The target was a winged helix DNA-binding domain-containing protein, possibly represented here by a single domain. Its binding site was a largely helical surface of aromatic and aliphatic side chains mixed with polar and charged ones.

Target sequence: MSTDEVIHQSTRLRIMAILHTLDRREALEFTRLKDMVEATHGNLGAHIETLARVGYVDVEKLFVERRPQTRVWATTVGRRAFRSHAAWLRAILDEAEPAADRPQRRTRRRSS

Starting antibody Fv: VH: QVQLVQSGAEVKKPGSSVKVSCKASGYTFTDGFINWVRQAPGQGLEYLGIIIPAYGVANYNEKFKGRVTITADKSTSTAYMELSSLRSEDTAVYYCARLSYDLLSATYHMDVWGQGTMVTVSS VL: DVVMTQSPLSLPVTLGQPASISCRSSQSLLNSNGKTALYWFQQRPGQSPRRLIYQASNRDSGVPDRFSGSGSGTDFTLKISRVEAEDVGVYYCMQLLTPRPTFGQGTKLEIK

All structures and binding effects described here were computed, and none was measured in an experiment. Binder residues carry the prefix H: (heavy) or L: (light) and are numbered sequentially along each chain. Target residues have no prefix. Each mutant was compared with the parent, the best design up to that point.

In the starting model, H:L103 and H:L104 of CDR-H3 lay among R12, L13, T50 and Y56, while H:Y101 and H:Y108 met H85. CDR-H1, CDR-H2 and CDR-L3 gathered around W88 and I92.

H:Y55W/H:Y101L ranked far worse than the parent. H:Y55 in CDR-H2 had made no lasting contact, whereas H:Y101 had rested against H85 and hydrogen-bonded to the A81 backbone. The mutant could not be placed reliably on the target. Leucine lacks both the ring and the hydroxyl, a plausible cause, though the bulkier tryptophan may have contributed.

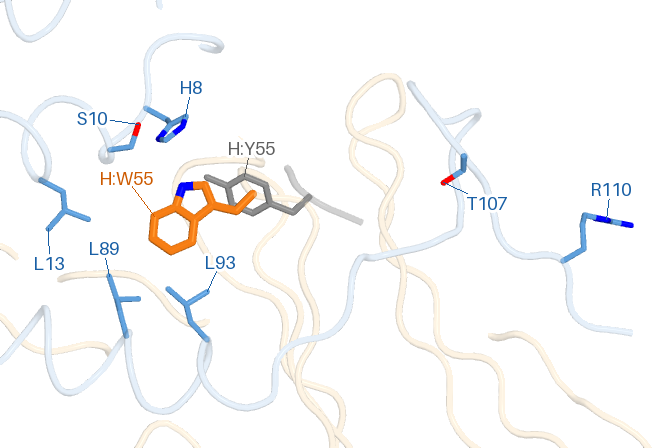
H:Y55W, with the old side chain gray, the new one orange and target residues, including L13, L89 and L93, blue. The close-ups each come from a single predicted structure, whose polar contacts are dashed; the description keeps to bonds found in a majority of the models.

H:Y55E/H:Y101Q was predicted to weaken binding greatly, and no dependable binding mode emerged. Glutamine can form hydrogen bonds but offers H85 no aromatic face, which may have mattered. Because H:Y55 changed too, gaining a negative charge, the loss could not be assigned to either position.

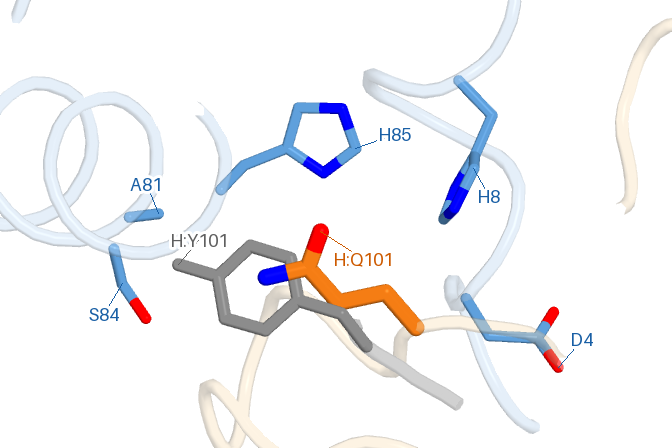
H:Y101Q with A81, S84 and H85.

With H:A106H, the modelled interface deteriorated sharply. This CDR-H3 alanine had only grazed Y56, and with histidine the binder's placement became uncertain. The larger, polar ring probably crowded the target or disturbed the loop's shape.

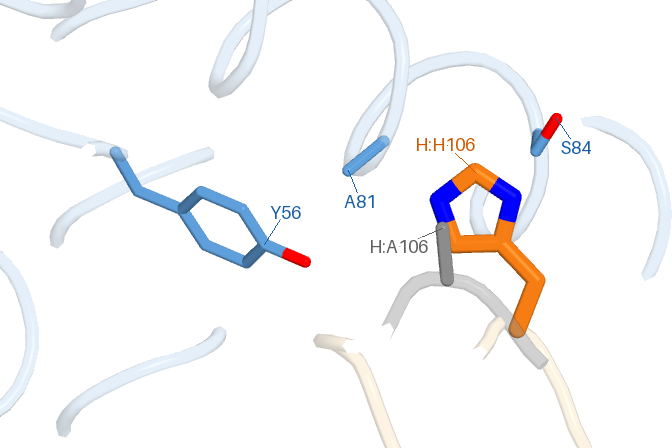
H:A106H with Y56, A81 and S84.

H:S100W ranked better and became the parent. Serine had held no stable contact, but tryptophan reached from CDR-H3 to V6 and Q9. Its broad ring likely covered a part of the target's N-terminal helix that serine was too short to engage.

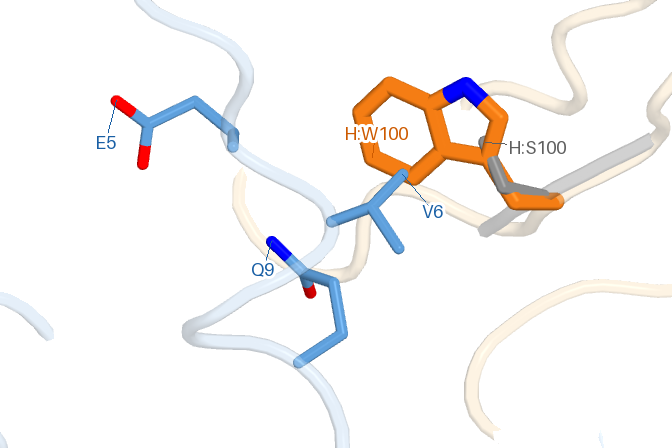
H:S100W with E5, V6 and Q9, the old binder overlaid on the new pose.

H:R98V/L:N33F was predicted to strengthen binding, and both substitutions were carried forward. In CDR-L1, asparagine had touched and hydrogen-bonded to S84, whereas phenylalanine settled against Y56, V77, R80 and A81, a patch with enough nonpolar surface to suit a ring. At the base of CDR-H3, arginine had brushed V6, and valine instead met M1. Elsewhere, H:I50 and H:I52 gained contact with W88, while some contacts with L89 and I92 were lost. This mutant alone could not show which substitution helped.

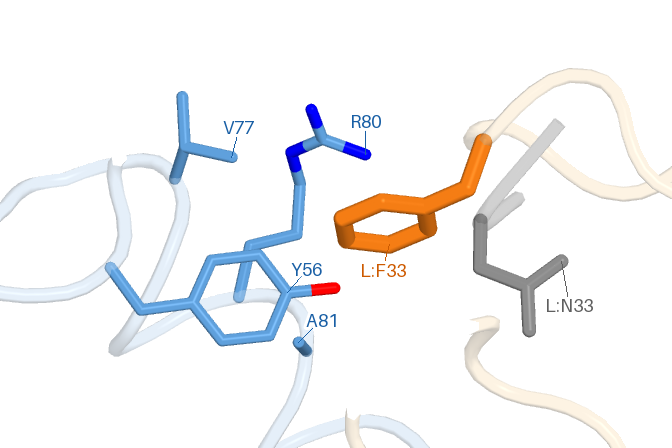
L:N33F with Y56, V77, R80 and A81, the old binder overlaid on the new pose.

H:F33L left the ranking essentially unchanged, so the parent stayed. In CDR-H1, phenylalanine had touched H85 and W88, and leucine kept only W88. H:Y101 gained packing against A81, while contacts with Q9 and L89 dropped away elsewhere. A smaller hydrophobic side chain seemed sufficient here.

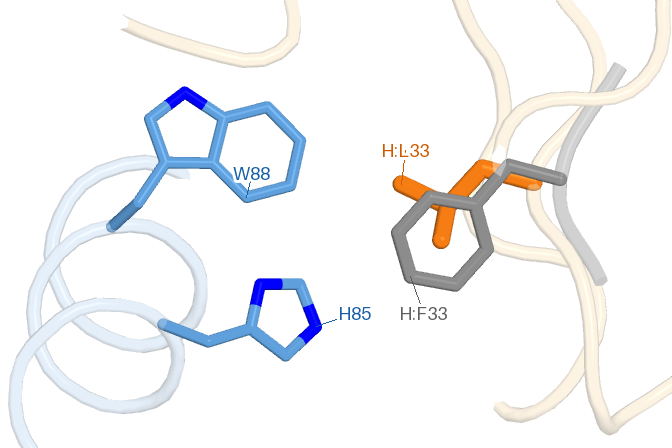
H:F33L with H85 and W88.

For H:I50F/L:P99Y, predicted binding was much weaker. Both original residues had leaned on W88, and the mutant gave no trustworthy complex. Two aromatic rings may have overfilled the space around that tryptophan, or losing proline may have reshaped CDR-L3.

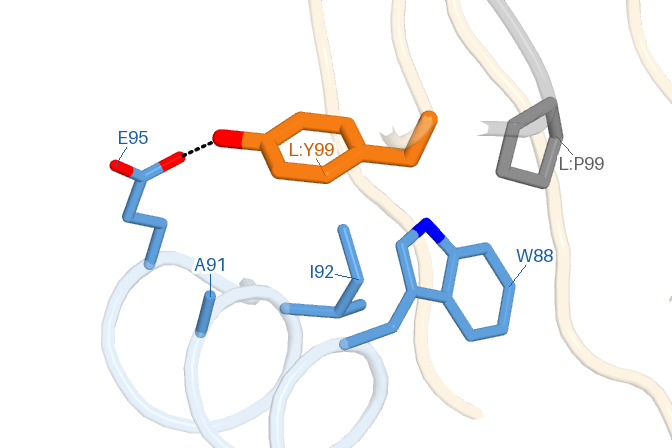
L:P99Y with W88, A91, I92 and E95.

H:T30D/H:W100S ranked worse. Neither residue at H:30 engaged the target steadily. Serine at H:100 hydrogen-bonded to Q9 but gave up the tryptophan's packing against M1, E5 and Q9, and neighbouring H:D102 and H:L103 lost their hydrogen bonds to Q9. Given the earlier result for H:S100W alone, removal of the ring was the likelier cause.

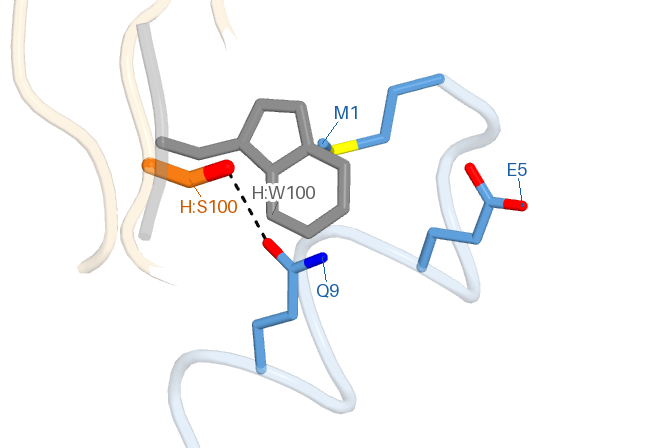
H:W100S with M1, E5 and Q9.

The modelled interface deteriorated with L:F33G. Glycine retained none of the packing against Y56, V77, R80 and A81, and the hydrogen bond from L:S32 to R80 also disappeared. This single substitution supported a role for the phenylalanine ring, although glycine might also have loosened the loop.

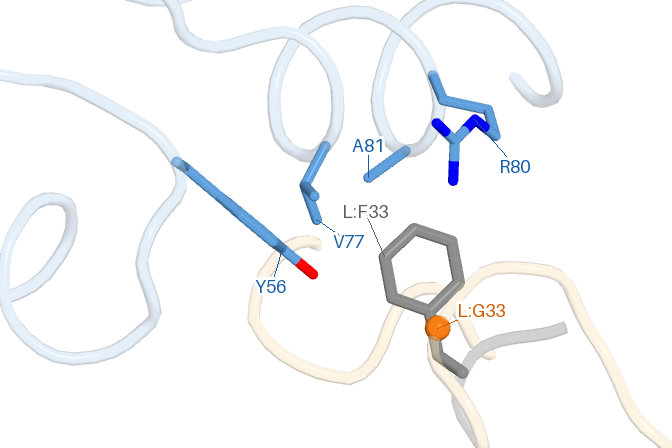
L:F33G with Y56, V77, R80 and A81.

H:F33L/H:V98R improved the modelled interface and became the parent. Leucine again kept W88 and released H85. The restored arginine exchanged valine's contact with M1 for a salt bridge to D4 and packing against V6. Since H:F33L alone had been neutral in the same parent, the gain probably came from arginine pairing with the acidic side chain.

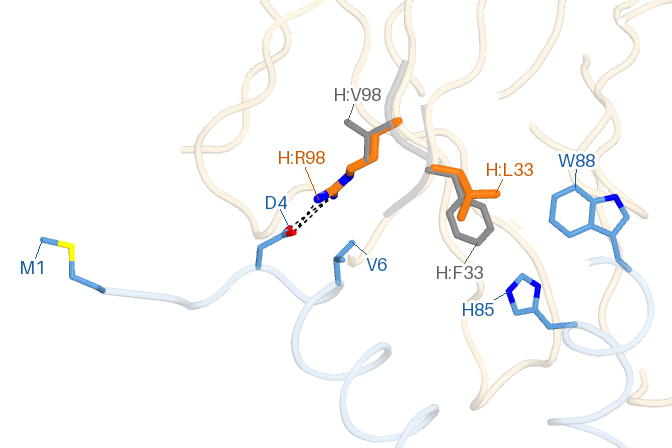
H:F33L/H:V98R with M1, D4, V6, H85 and W88.

H:L103N/H:L104W was predicted to weaken binding severely. H:L103 had nestled among R12, L13, M16, Y56 and A81, and H:L104 had lain against R12 and T50, with both backbones hydrogen-bonded to Y56. The mutant had no convincing position on the target. A polar amide in a largely hydrophobic pocket and an oversized neighbour could each have been responsible.

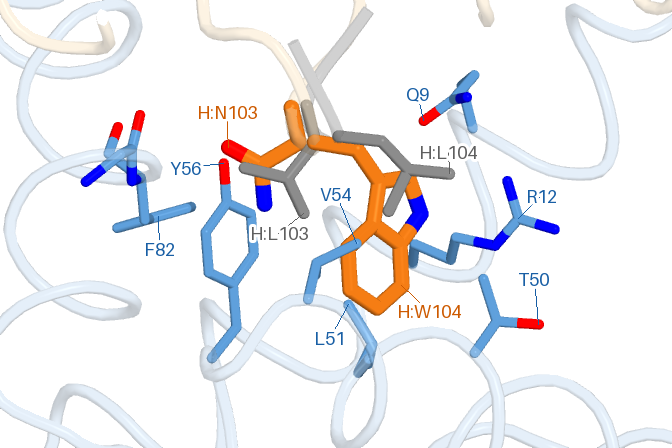
H:L103N/H:L104W with R12, T50, Y56 and A81, the mutant overlaid on the parent's pose.

H:L104F on its own ranked far worse. Phenylalanine kept T50 and reached V54, but lost the leucine's contact with R12 and backbone hydrogen bond to Y56. The binder shifted, and H:L103 came away from L13 and M16. The ring apparently kept the loop tip from seating fully.

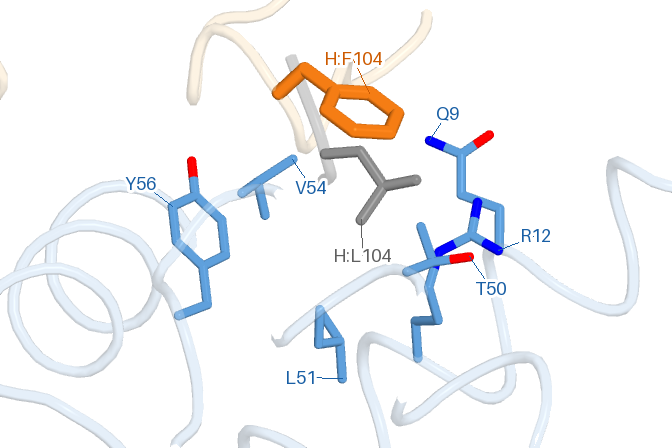
H:L104F with R12, T50, V54 and Y56.

With H:W100F/H:Y108F, the modelled interface deteriorated greatly. Phenylalanine at H:100 still met E5, V6 and Q9, and added M1. At H:108, it lost the tyrosine's hydrogen bond and packing with H85 and touched W88 instead. The binder moved, and H:I52 left W88 and L89. The missing hydroxyl was a plausible cause, but neither substitution was tested separately.

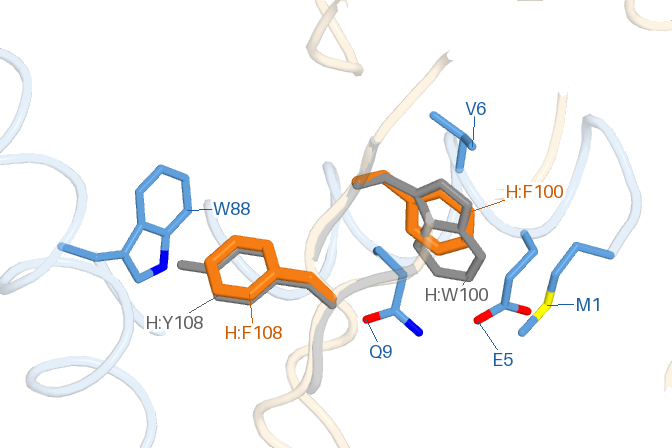
H:W100F/H:Y108F with M1, E5, V6, Q9 and W88, the old binder overlaid on the new pose.

H:N59H/L:P99V ranked much worse, with no reliable bound arrangement. In the parent, H:N59 of CDR-H2 had touched I92 and hydrogen-bonded to E95, while L:P99 had rested on W88. Histidine may have fitted the polar contact poorly, or CDR-L3 may have needed proline's rigidity. The contacts could not distinguish these explanations.

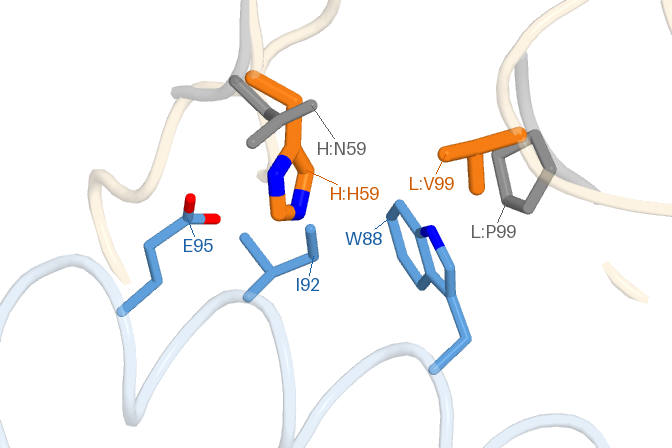
H:N59H/L:P99V with W88, I92 and E95, the mutant overlaid on the parent's pose.

A large loss of binding was predicted for H:G32S/H:Y108R. H:G32 in CDR-H1 had no persistent contact, whereas H:Y108 had both packed against and hydrogen-bonded to H85. The mutant's placement was too uncertain to interpret. Flexible, charged arginine probably could not replace the phenol ring, though adding a side chain at H:32 might also have strained that loop.

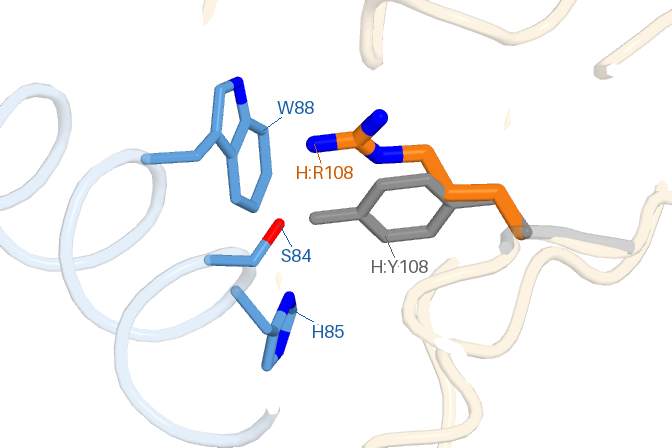
H:Y108R with S84, H85 and W88, the mutant overlaid on the parent's pose.

The best design overall was H:F33L/H:S100W/L:N33F relative to the start, with H:R98 back in place. It ranked far better than the starting Fv, and its interface was predicted with confidence.

Final sequence: VH: QVQLVQSGAEVKKPGSSVKVSCKASGYTFTDGLINWVRQAPGQGLEYLGIIIPAYGVANYNEKFKGRVTITADKSTSTAYMELSSLRSEDTAVYYCARLWYDLLSATYHMDVWGQGTMVTVSS VL: DVVMTQSPLSLPVTLGQPASISCRSSQSLLNSFGKTALYWFQQRPGQSPRRLIYQASNRDSGVPDRFSGSGSGTDFTLKISRVEAEDVGVYYCMQLLTPRPTFGQGTKLEIK

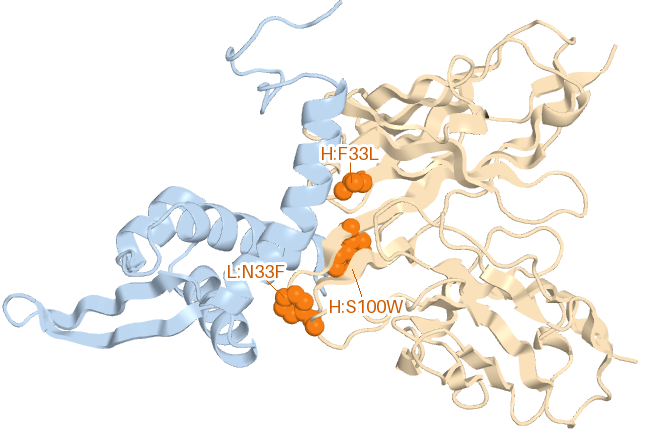
The final complex, with the target pale blue, the binder pale orange and side chains that differ from the start as orange spheres.

Against this target, the predictions favored an interface carried by CDR-H3. Leucines at H:103 and H:104 fitted the surface around R12, L13 and Y56, and tyrosines at H:101 and H:108 supplied rings and hydrogen bonds around A81 and H85. They also favored a large aromatic at H:100 against V6 and Q9, a positive charge at H:98 facing D4, and phenylalanine at L:33 against Y56, V77, R80 and A81. Around W88, either leucine or phenylalanine served at H:33, and the best design retained compact H:I50 and L:P99, with H:N59 bonding to E95.

The models disfavored extra bulk at H:104 or H:106 and very small side chains at H:100 or L:33. Replacing H:Y101, H:L103, H:Y108, H:I50, H:N59 or L:P99 also looked risky, although that evidence came only from paired substitutions.